The target is the FAD assembly factor SdhE from Rhodobacterales: MKELGPKGEPRETKLRRLKLRSMRRGIKEMDLILGGFATHGLDQLSDAELAVYDEMLSESDHDMYQWASGQAAAPERFAPLIARAVEGSKLF

The starting design is a 92-residue minibinder: HDPNLTPAERRDREDRRTARRMLRILLNLLRKLKAKAQNPRDIRILEELQRAARRALREDLNARTLKRILRRLFRRFRAVRRRVEADAAANQ

Predicted complex (target, then binder):
Amino acid sequence: MKELGPKGEPRETKLRRLKLRSMRRGIKEMDLILGGFATHGLDQLSDAELAVYDEMLSESDHDMYQWASGQAAAPERFAPLIARAVEGSKLF
Amino acid sequence: HDPNLTPAERRDREDRRTARRMLRILLNLLRKLKAKAQNPRDIRILEELQRAARRALREDLNARTLKRILRRLFRRFRAVRRRVEADAAANQ
Repeated sequence: MKELGPKGEPRETKLRRLKLRSMRRGIKEMDLILGGFATHGLDQLSDAELAVYDEMLSESDHDMYQWASGQAAAPERFAPLIARAVEGSKLF
Repeated sequence: HDPNLTPAERRDREDRRTARRMLRILLNLLRKLKAKAQNPRDIRILEELQRAARRALREDLNARTLKRILRRLFRRFRAVRRRVEADAAANQ
């Protein structure tokens, strides 16, 4: 069964939408991390992982930075994706 | 926002801030990977990377120098991570 985003969204459409959301963040650090990950690693996520990533992108950029830097604990469902995004961004 | 900076000065200040915030993210990743590392040599390398990142944060370095350091540290981090993850898989 094909997993779909909002109201039956196909995977390829969901990937394009999530790539855009990843590249349009409110702070530069998250632009770099999420945008870089979207370019290099987003296609590798399962449909279930994409659903969690979609949810995570609704969180504030400030919170995600605090999770990425360890200043606050990430919700357990997001912690693996935060780590993957930083490492998969290939910024450096 | 700082209205007294030229566009070039604002960009340089923002780039320096971003690089320093990325170093803090790297420190968090190093802490987590060190907790998983089993080989004493890898633990020593991770501790060396932590010291280098902390030193870069203490020094008054310009954006270009910080970016160069950050790139080198992430490259070394990725190499150590590959070994640590391979060791973990072998011991499962």

The binder's first helix lies across a site that includes target Glu29, Ile33 and the stretch from Tyr65 to Gly70. Its third helix meets the end of the target chain, around Glu87, Leu91 and Phe92. All structures here are computed models, and all binding outcomes are predictions rather than measurements. Each trial makes replacements in the baseline, the best binder so far.

Arg24Ile replaces a first-helix arginine that only grazes target Tyr65 and Ser69. Does it damage binding? It doesn't; predicted binding improves greatly, and the variant becomes the baseline. The isoleucine makes only glancing contact with the same residues and target Gln71, so the contacts do little to explain the gain.

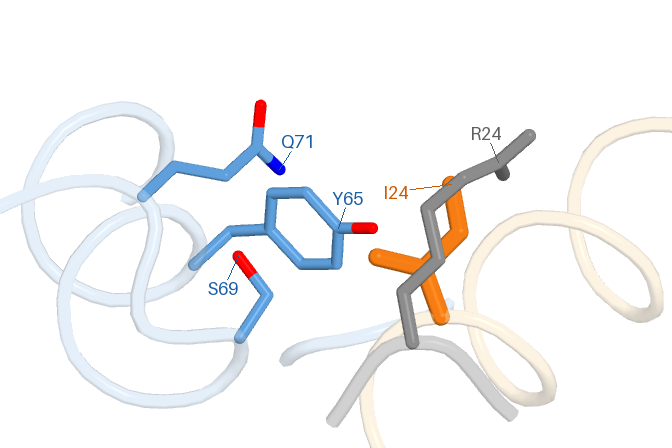
Arg24Ile beside target Tyr65, Ser69 and Gln71, with the old side chain gray, the new one orange and the target's residues blue. These views use one predicted model apiece and draw its polar contacts as dashes; the text goes by what most predictions agree on, which may be fewer bonds.

Leu70Val and Arg78Tyr alter the third helix, where the leucine rests on target Phe92 and the arginine hydrogen-bonds to the backbone of target Leu91. Would this pair mature affinity? No, predicted affinity erodes sharply, and the baseline stays. The variant has no reliable modeled pose. Losing either contact could be responsible.

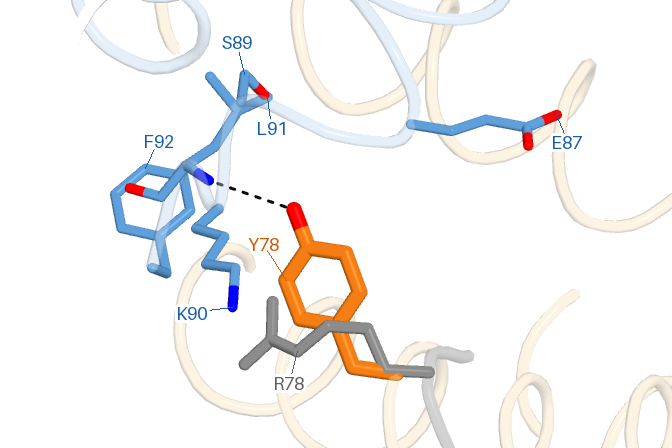
Arg78Tyr with target Glu87, Ser89, Lys90, Leu91 and Phe92.

Arg21Phe changes a first-helix residue that lies against target Glu29 and Tyr65, forming a salt bridge with the former and a backbone hydrogen bond with the latter. How does the variant fare? It is predicted to fare worse and is set aside. The ring touches target Glu29, Ile33, Tyr65 and Ser69, and the binder shifts position. The new contacts, including a salt bridge from binder Asp15 to target Lys28, apparently cannot repay the loss of arginine's polar bonds.

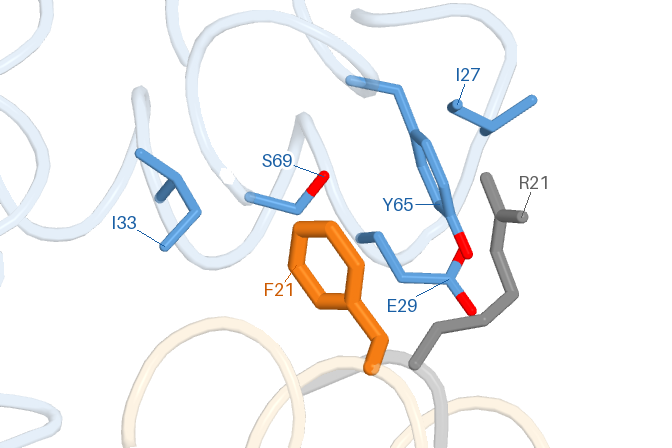
Arg21Phe with target Ile27, Glu29, Ile33, Tyr65 and Ser69.

Ile24Gly removes the side chain skimming target Tyr65, Ser69 and Gln71, while Phe74Ile replaces a third-helix ring resting on target Leu91 and Phe92. Would the binder bind better or worse? Better, by prediction, and both replacements carry forward. Ile74 still touches target Phe92, which gains binder Ile25, Leu26 and Leu29 as neighbors while losing Leu70. A smaller residue at 74 may let that ring settle against the first helix, though this trial does not separate the two replacements.

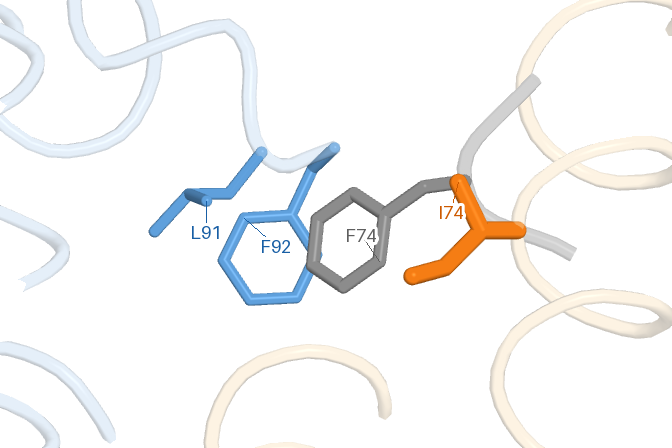
Phe74Ile with target Leu91 and Phe92.

Asn28Gly and Arg78Ile come together. The first-helix asparagine hydrogen-bonds to the backbone of target Ala68 and touches Ser69. The arginine now bonds to the backbones of target Lys90, Leu91 and Phe92 and leans on Phe92. Does the pair damage binding? It does; predicted binding suffers badly, and neither is kept. No dependable pose emerges. Neither new residue can make side-chain hydrogen bonds, so the binder may lose its hold at both places.

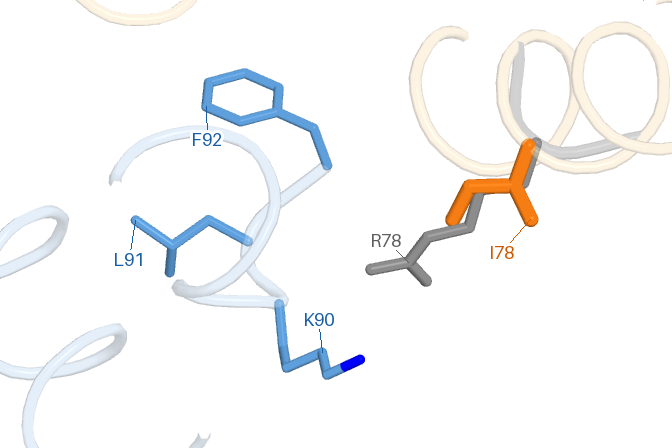
Arg78Ile, laid onto the earlier design's pose, with target Lys90, Leu91 and Phe92.

Ile25Val trims a first-helix residue nestled among target Tyr65, Ala68, Ser69 and Phe92, and Glu85Arg reverses the charge of a third-helix residue with no steady target contact. Is this an affinity-maturing change? Yes, predicted affinity rises, and both join the baseline. Val25 keeps those neighbors and adds target Val86, while Arg85 forms a salt bridge with target Glu87. A closer fit, the attraction of opposite charges or both could account for the gain.

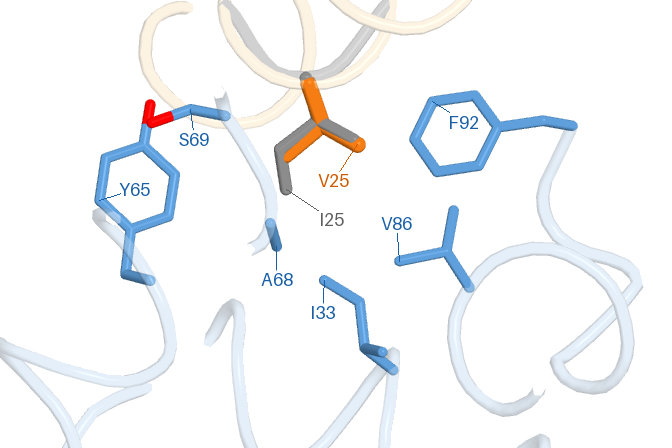
Ile25Val with target Ile33, Tyr65, Ala68, Ser69, Val86 and Phe92.

Ile74Glu and Arg78Trp replace two residues that touch target Phe92, the arginine also bonding to the backbone of target Lys90 through Phe92. How does this variant compare with the baseline? It is predicted to fare far worse and is dropped. The model cannot place it with confidence. Glutamate would put a charge beside a nonpolar ring, and tryptophan cannot reproduce arginine's fan of hydrogen bonds, so either may be costly.

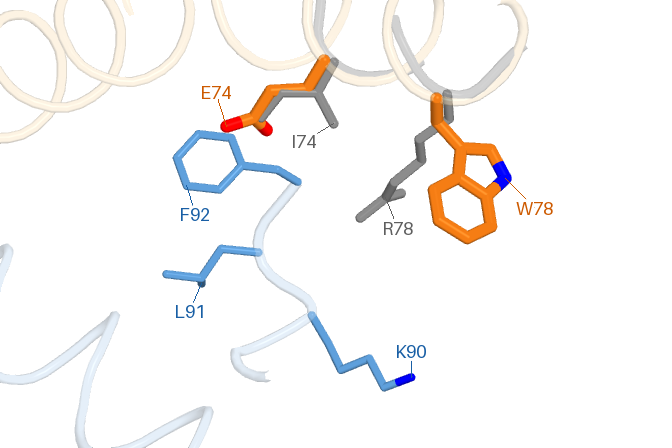
Arg78Trp and Ile74Glu, laid onto the earlier design's pose, with target Lys90, Leu91 and Phe92.

Leu26Phe in the first helix and Phe77Met in the third change two more neighbors of target Phe92. Would binding be better or worse? Neither; it is expected to be similar, and the baseline stands. Both new residues still touch that ring, and binder Met22 and Val25 pick up target Ile33. One nonpolar lining seems to serve about as well as the other.

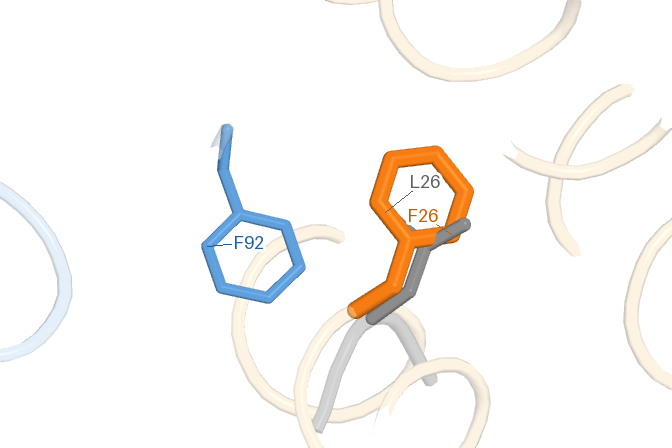
Leu26Phe with target Phe92.

Gly24Ile restores a side chain where glycine scarcely meets target Tyr65 and Ser69. Does it harm binding? It doesn't; predicted binding improves, and Ile24 returns to the baseline. It now rests against target Gln71, and binder Thr18 gains a hydrogen bond to target Glu29, although binder Val25 loses target Ala68 and Val86. Added packing and a steadier helix than glycine allows are plausible reasons. This also suggests that the earlier paired gain comes from Phe74Ile.

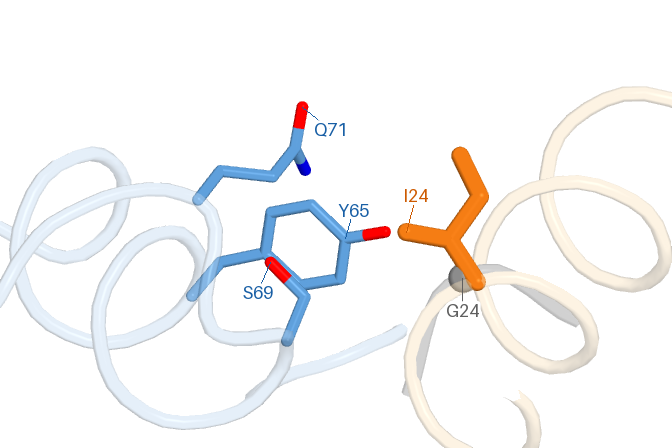
Gly24Ile with target Tyr65, Ser69 and Gln71.

Met22Trp enlarges a first-helix residue touching target Glu29, Leu32 and Phe92, while Arg78Gln shortens the side chain bonded to the backbone of target Lys90 through Phe92. Would these replacements mature affinity? No, predicted affinity falls steeply, and both are left behind. Trp22 adds target Ile33 and Leu91, but Gln78 bonds only to target Phe92, and binder Thr18 loses its bond to target Glu29. A weaker hold on the backbone is a likely cause, though tryptophan's bulk may contribute.

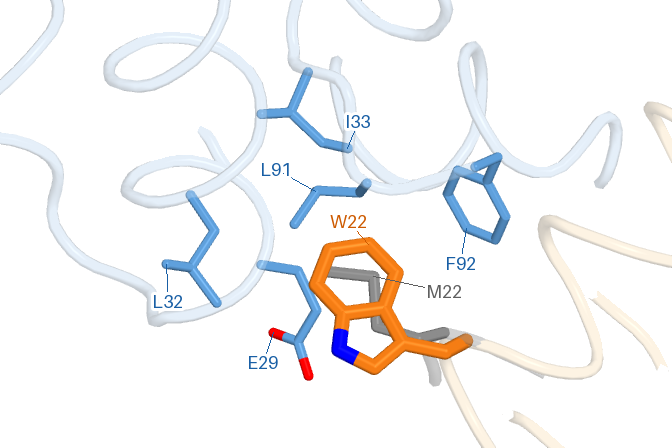
Met22Trp with target Glu29, Leu32, Ile33, Leu91 and Phe92.

Asn28Val replaces the amide that bonds to the backbone of target Ala68 and lies against Ser69 and Gly70. How does it fare? Far worse, by prediction, so Asn28 stays. Valine touches only target Ser69. Elsewhere, binder Ile24 leaves target Gln71, and binder Arg85 loses its salt bridge. The asparagine's hydrogen bond probably helps position the whole binder.

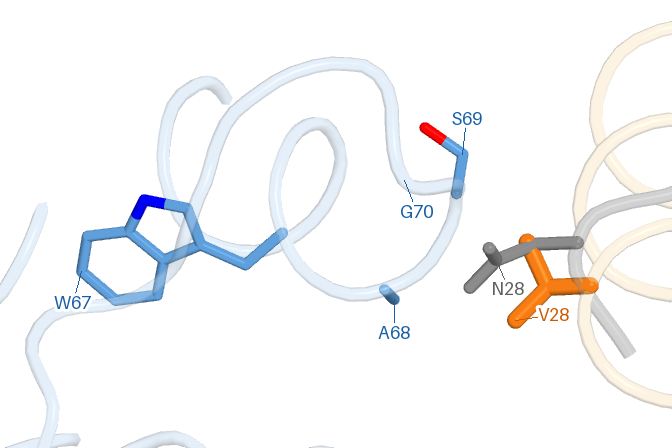
Asn28Val with target Trp67, Ala68, Ser69 and Gly70.

Met22Leu changes the residue against target Glu29, Leu32 and Phe92, and Ile74Val shortens another neighbor of that ring. Does the binder hold more tightly or more loosely? Neither, in the prediction, and the baseline is unchanged. Leu22 loses target Leu32, and binder Thr18 trades its bond to target Glu29 for contact with Lys28. Both new side chains still reach target Phe92, which may be why they are tolerated.

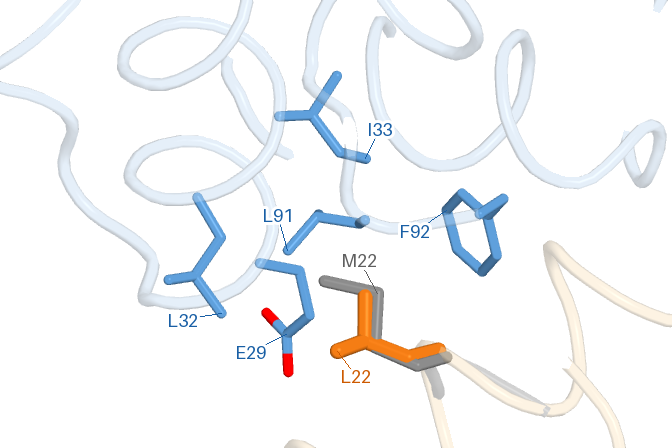
Met22Leu with target Glu29, Leu32, Ile33, Leu91 and Phe92.

Leu29Phe puts a ring where a first-helix leucine meets target Val86 and Phe92. Does it damage binding? It does; predicted binding suffers greatly, and Leu29 stays. The ring keeps both neighbors and adds target Glu87, but binder Met22 loses target Leu32 and binder Asn28 loses target Gly70. The extra bulk may pry the helix away from its seat.

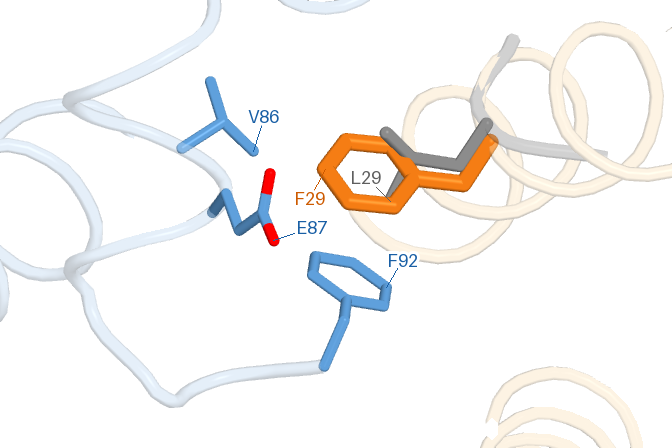
Leu29Phe with target Val86, Glu87 and Phe92.

Leu26Ile reshapes a neighbor of target Phe92, and Arg78Tyr replaces the arginine bonded to the backbone of target Lys90 through Phe92. Would this count as affinity maturation? No, computed affinity drops far below that of the baseline, which is retained. There is no trustworthy pose to inspect. Every variant lacking Arg78 shows a large predicted loss, which points to the arginine, although it is never replaced alone.

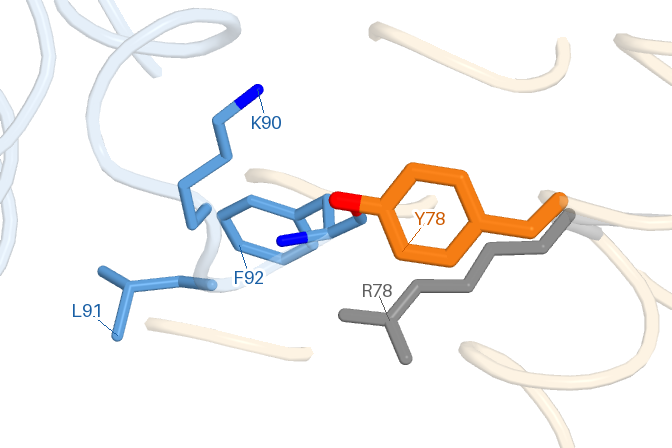
Arg78Tyr, laid onto the earlier design's pose, with target Lys90, Leu91 and Phe92.

Arg21Trp exchanges the arginine that pairs with target Glu29 and bonds with target Tyr65 for a large ring. How does this variant fare? It is predicted to fare worse, and Arg21 remains. Tryptophan touches target Glu29, Ile33 and Tyr65 and hydrogen-bonds to the Tyr65 backbone, but binder Asn28 loses its bond to target Ala68. Like phenylalanine, it has no charge to offer target Glu29, which suggests that the salt bridge matters.

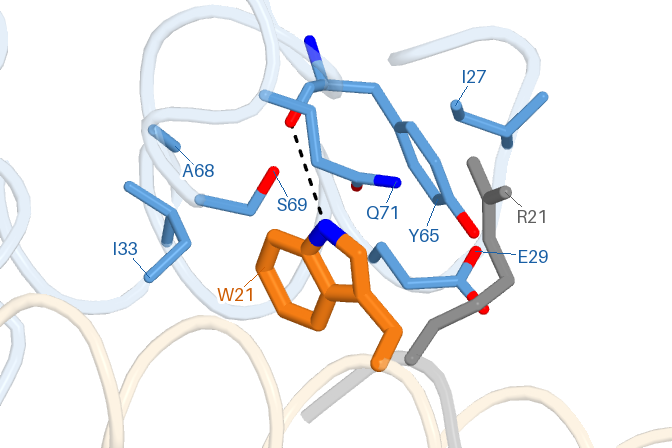
Arg21Trp with target Ile27, Glu29, Ile33, Tyr65, Ala68, Ser69 and Gln71.

Met22Phe places a ring where methionine meets target Glu29, Leu32 and Phe92. Would the binder bind better or worse? Neither; predicted binding is similar, so Met22 stays. The ring adds target Ile33 and Leu91, and binder Asp15 forms a salt bridge with target Lys28. The position appears roomy, but extra contacts need not bring extra predicted affinity.

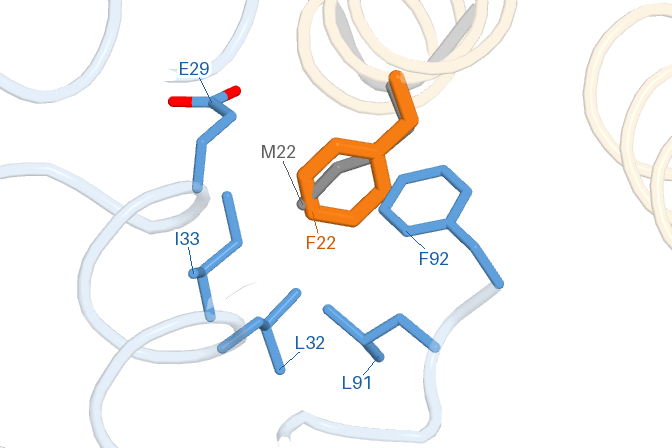
Met22Phe with target Glu29, Leu32, Ile33, Leu91 and Phe92.

Leu26Met swaps the leucine beside target Phe92 for a more flexible side chain. Does it hurt binding? It doesn't; predicted binding is stable, and the baseline is kept. Methionine touches the same ring, probably supplying much the same nonpolar surface.

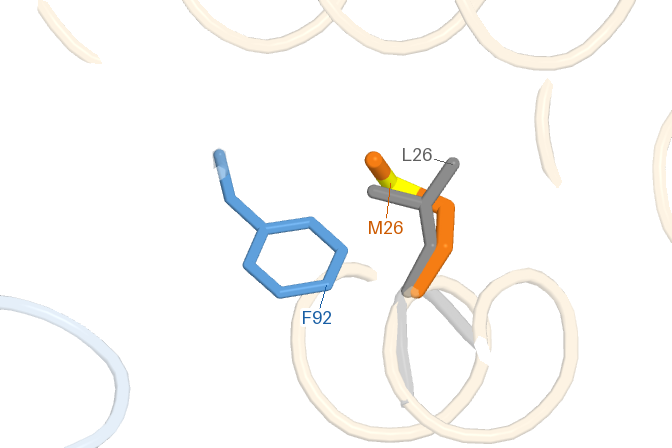
Leu26Met with target Phe92.

The best design in the series carries Arg24Ile, Ile25Val, Phe74Ile and Glu85Arg. It has a confidently modeled interface and is predicted to bind far better than the start: HDPNLTPAERRDREDRRTARRMLIVLLNLLRKLKAKAQNPRDIRILEELQRAARRALREDLNARTLKRILRRLIRRFRAVRRRVRADAAANQ

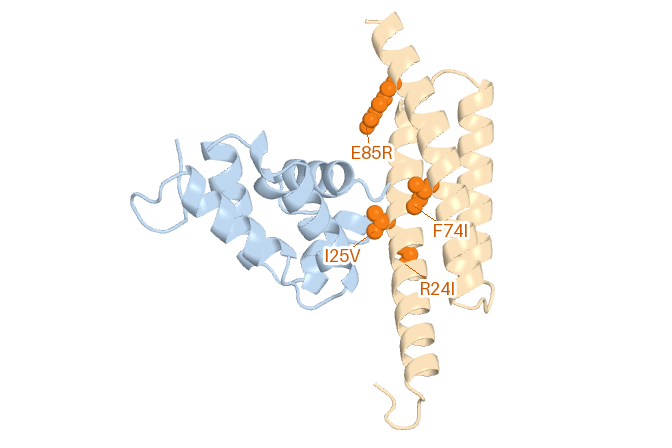
The whole final complex, with the target pale blue, the binder pale orange and the side chains that differ from the start as orange spheres.

Against this target, the predictions favor a binder with well-placed polar anchors. Binder Arg21 pairs with target Glu29, binder Asn28 bonds to the backbone of target Ala68, and binder Arg78 holds the backbone of target Lys90 through Phe92. Binder Arg85 opposite target Glu87 may help too, though its predicted gain is shared with Val25.

Between those anchors, they favor moderately sized nonpolar side chains around target Phe92, such as binder Val25, Leu29 and isoleucine or valine at 74, along with binder Ile24 beside target Gln71. Binder positions 22, 26 and 77 accept some other nonpolar residues with little predicted change. The things to avoid are aromatic rings at binder positions 21 and 29, a residue at 28 that lacks a hydrogen-bonding side chain, and probably any loss of Arg78.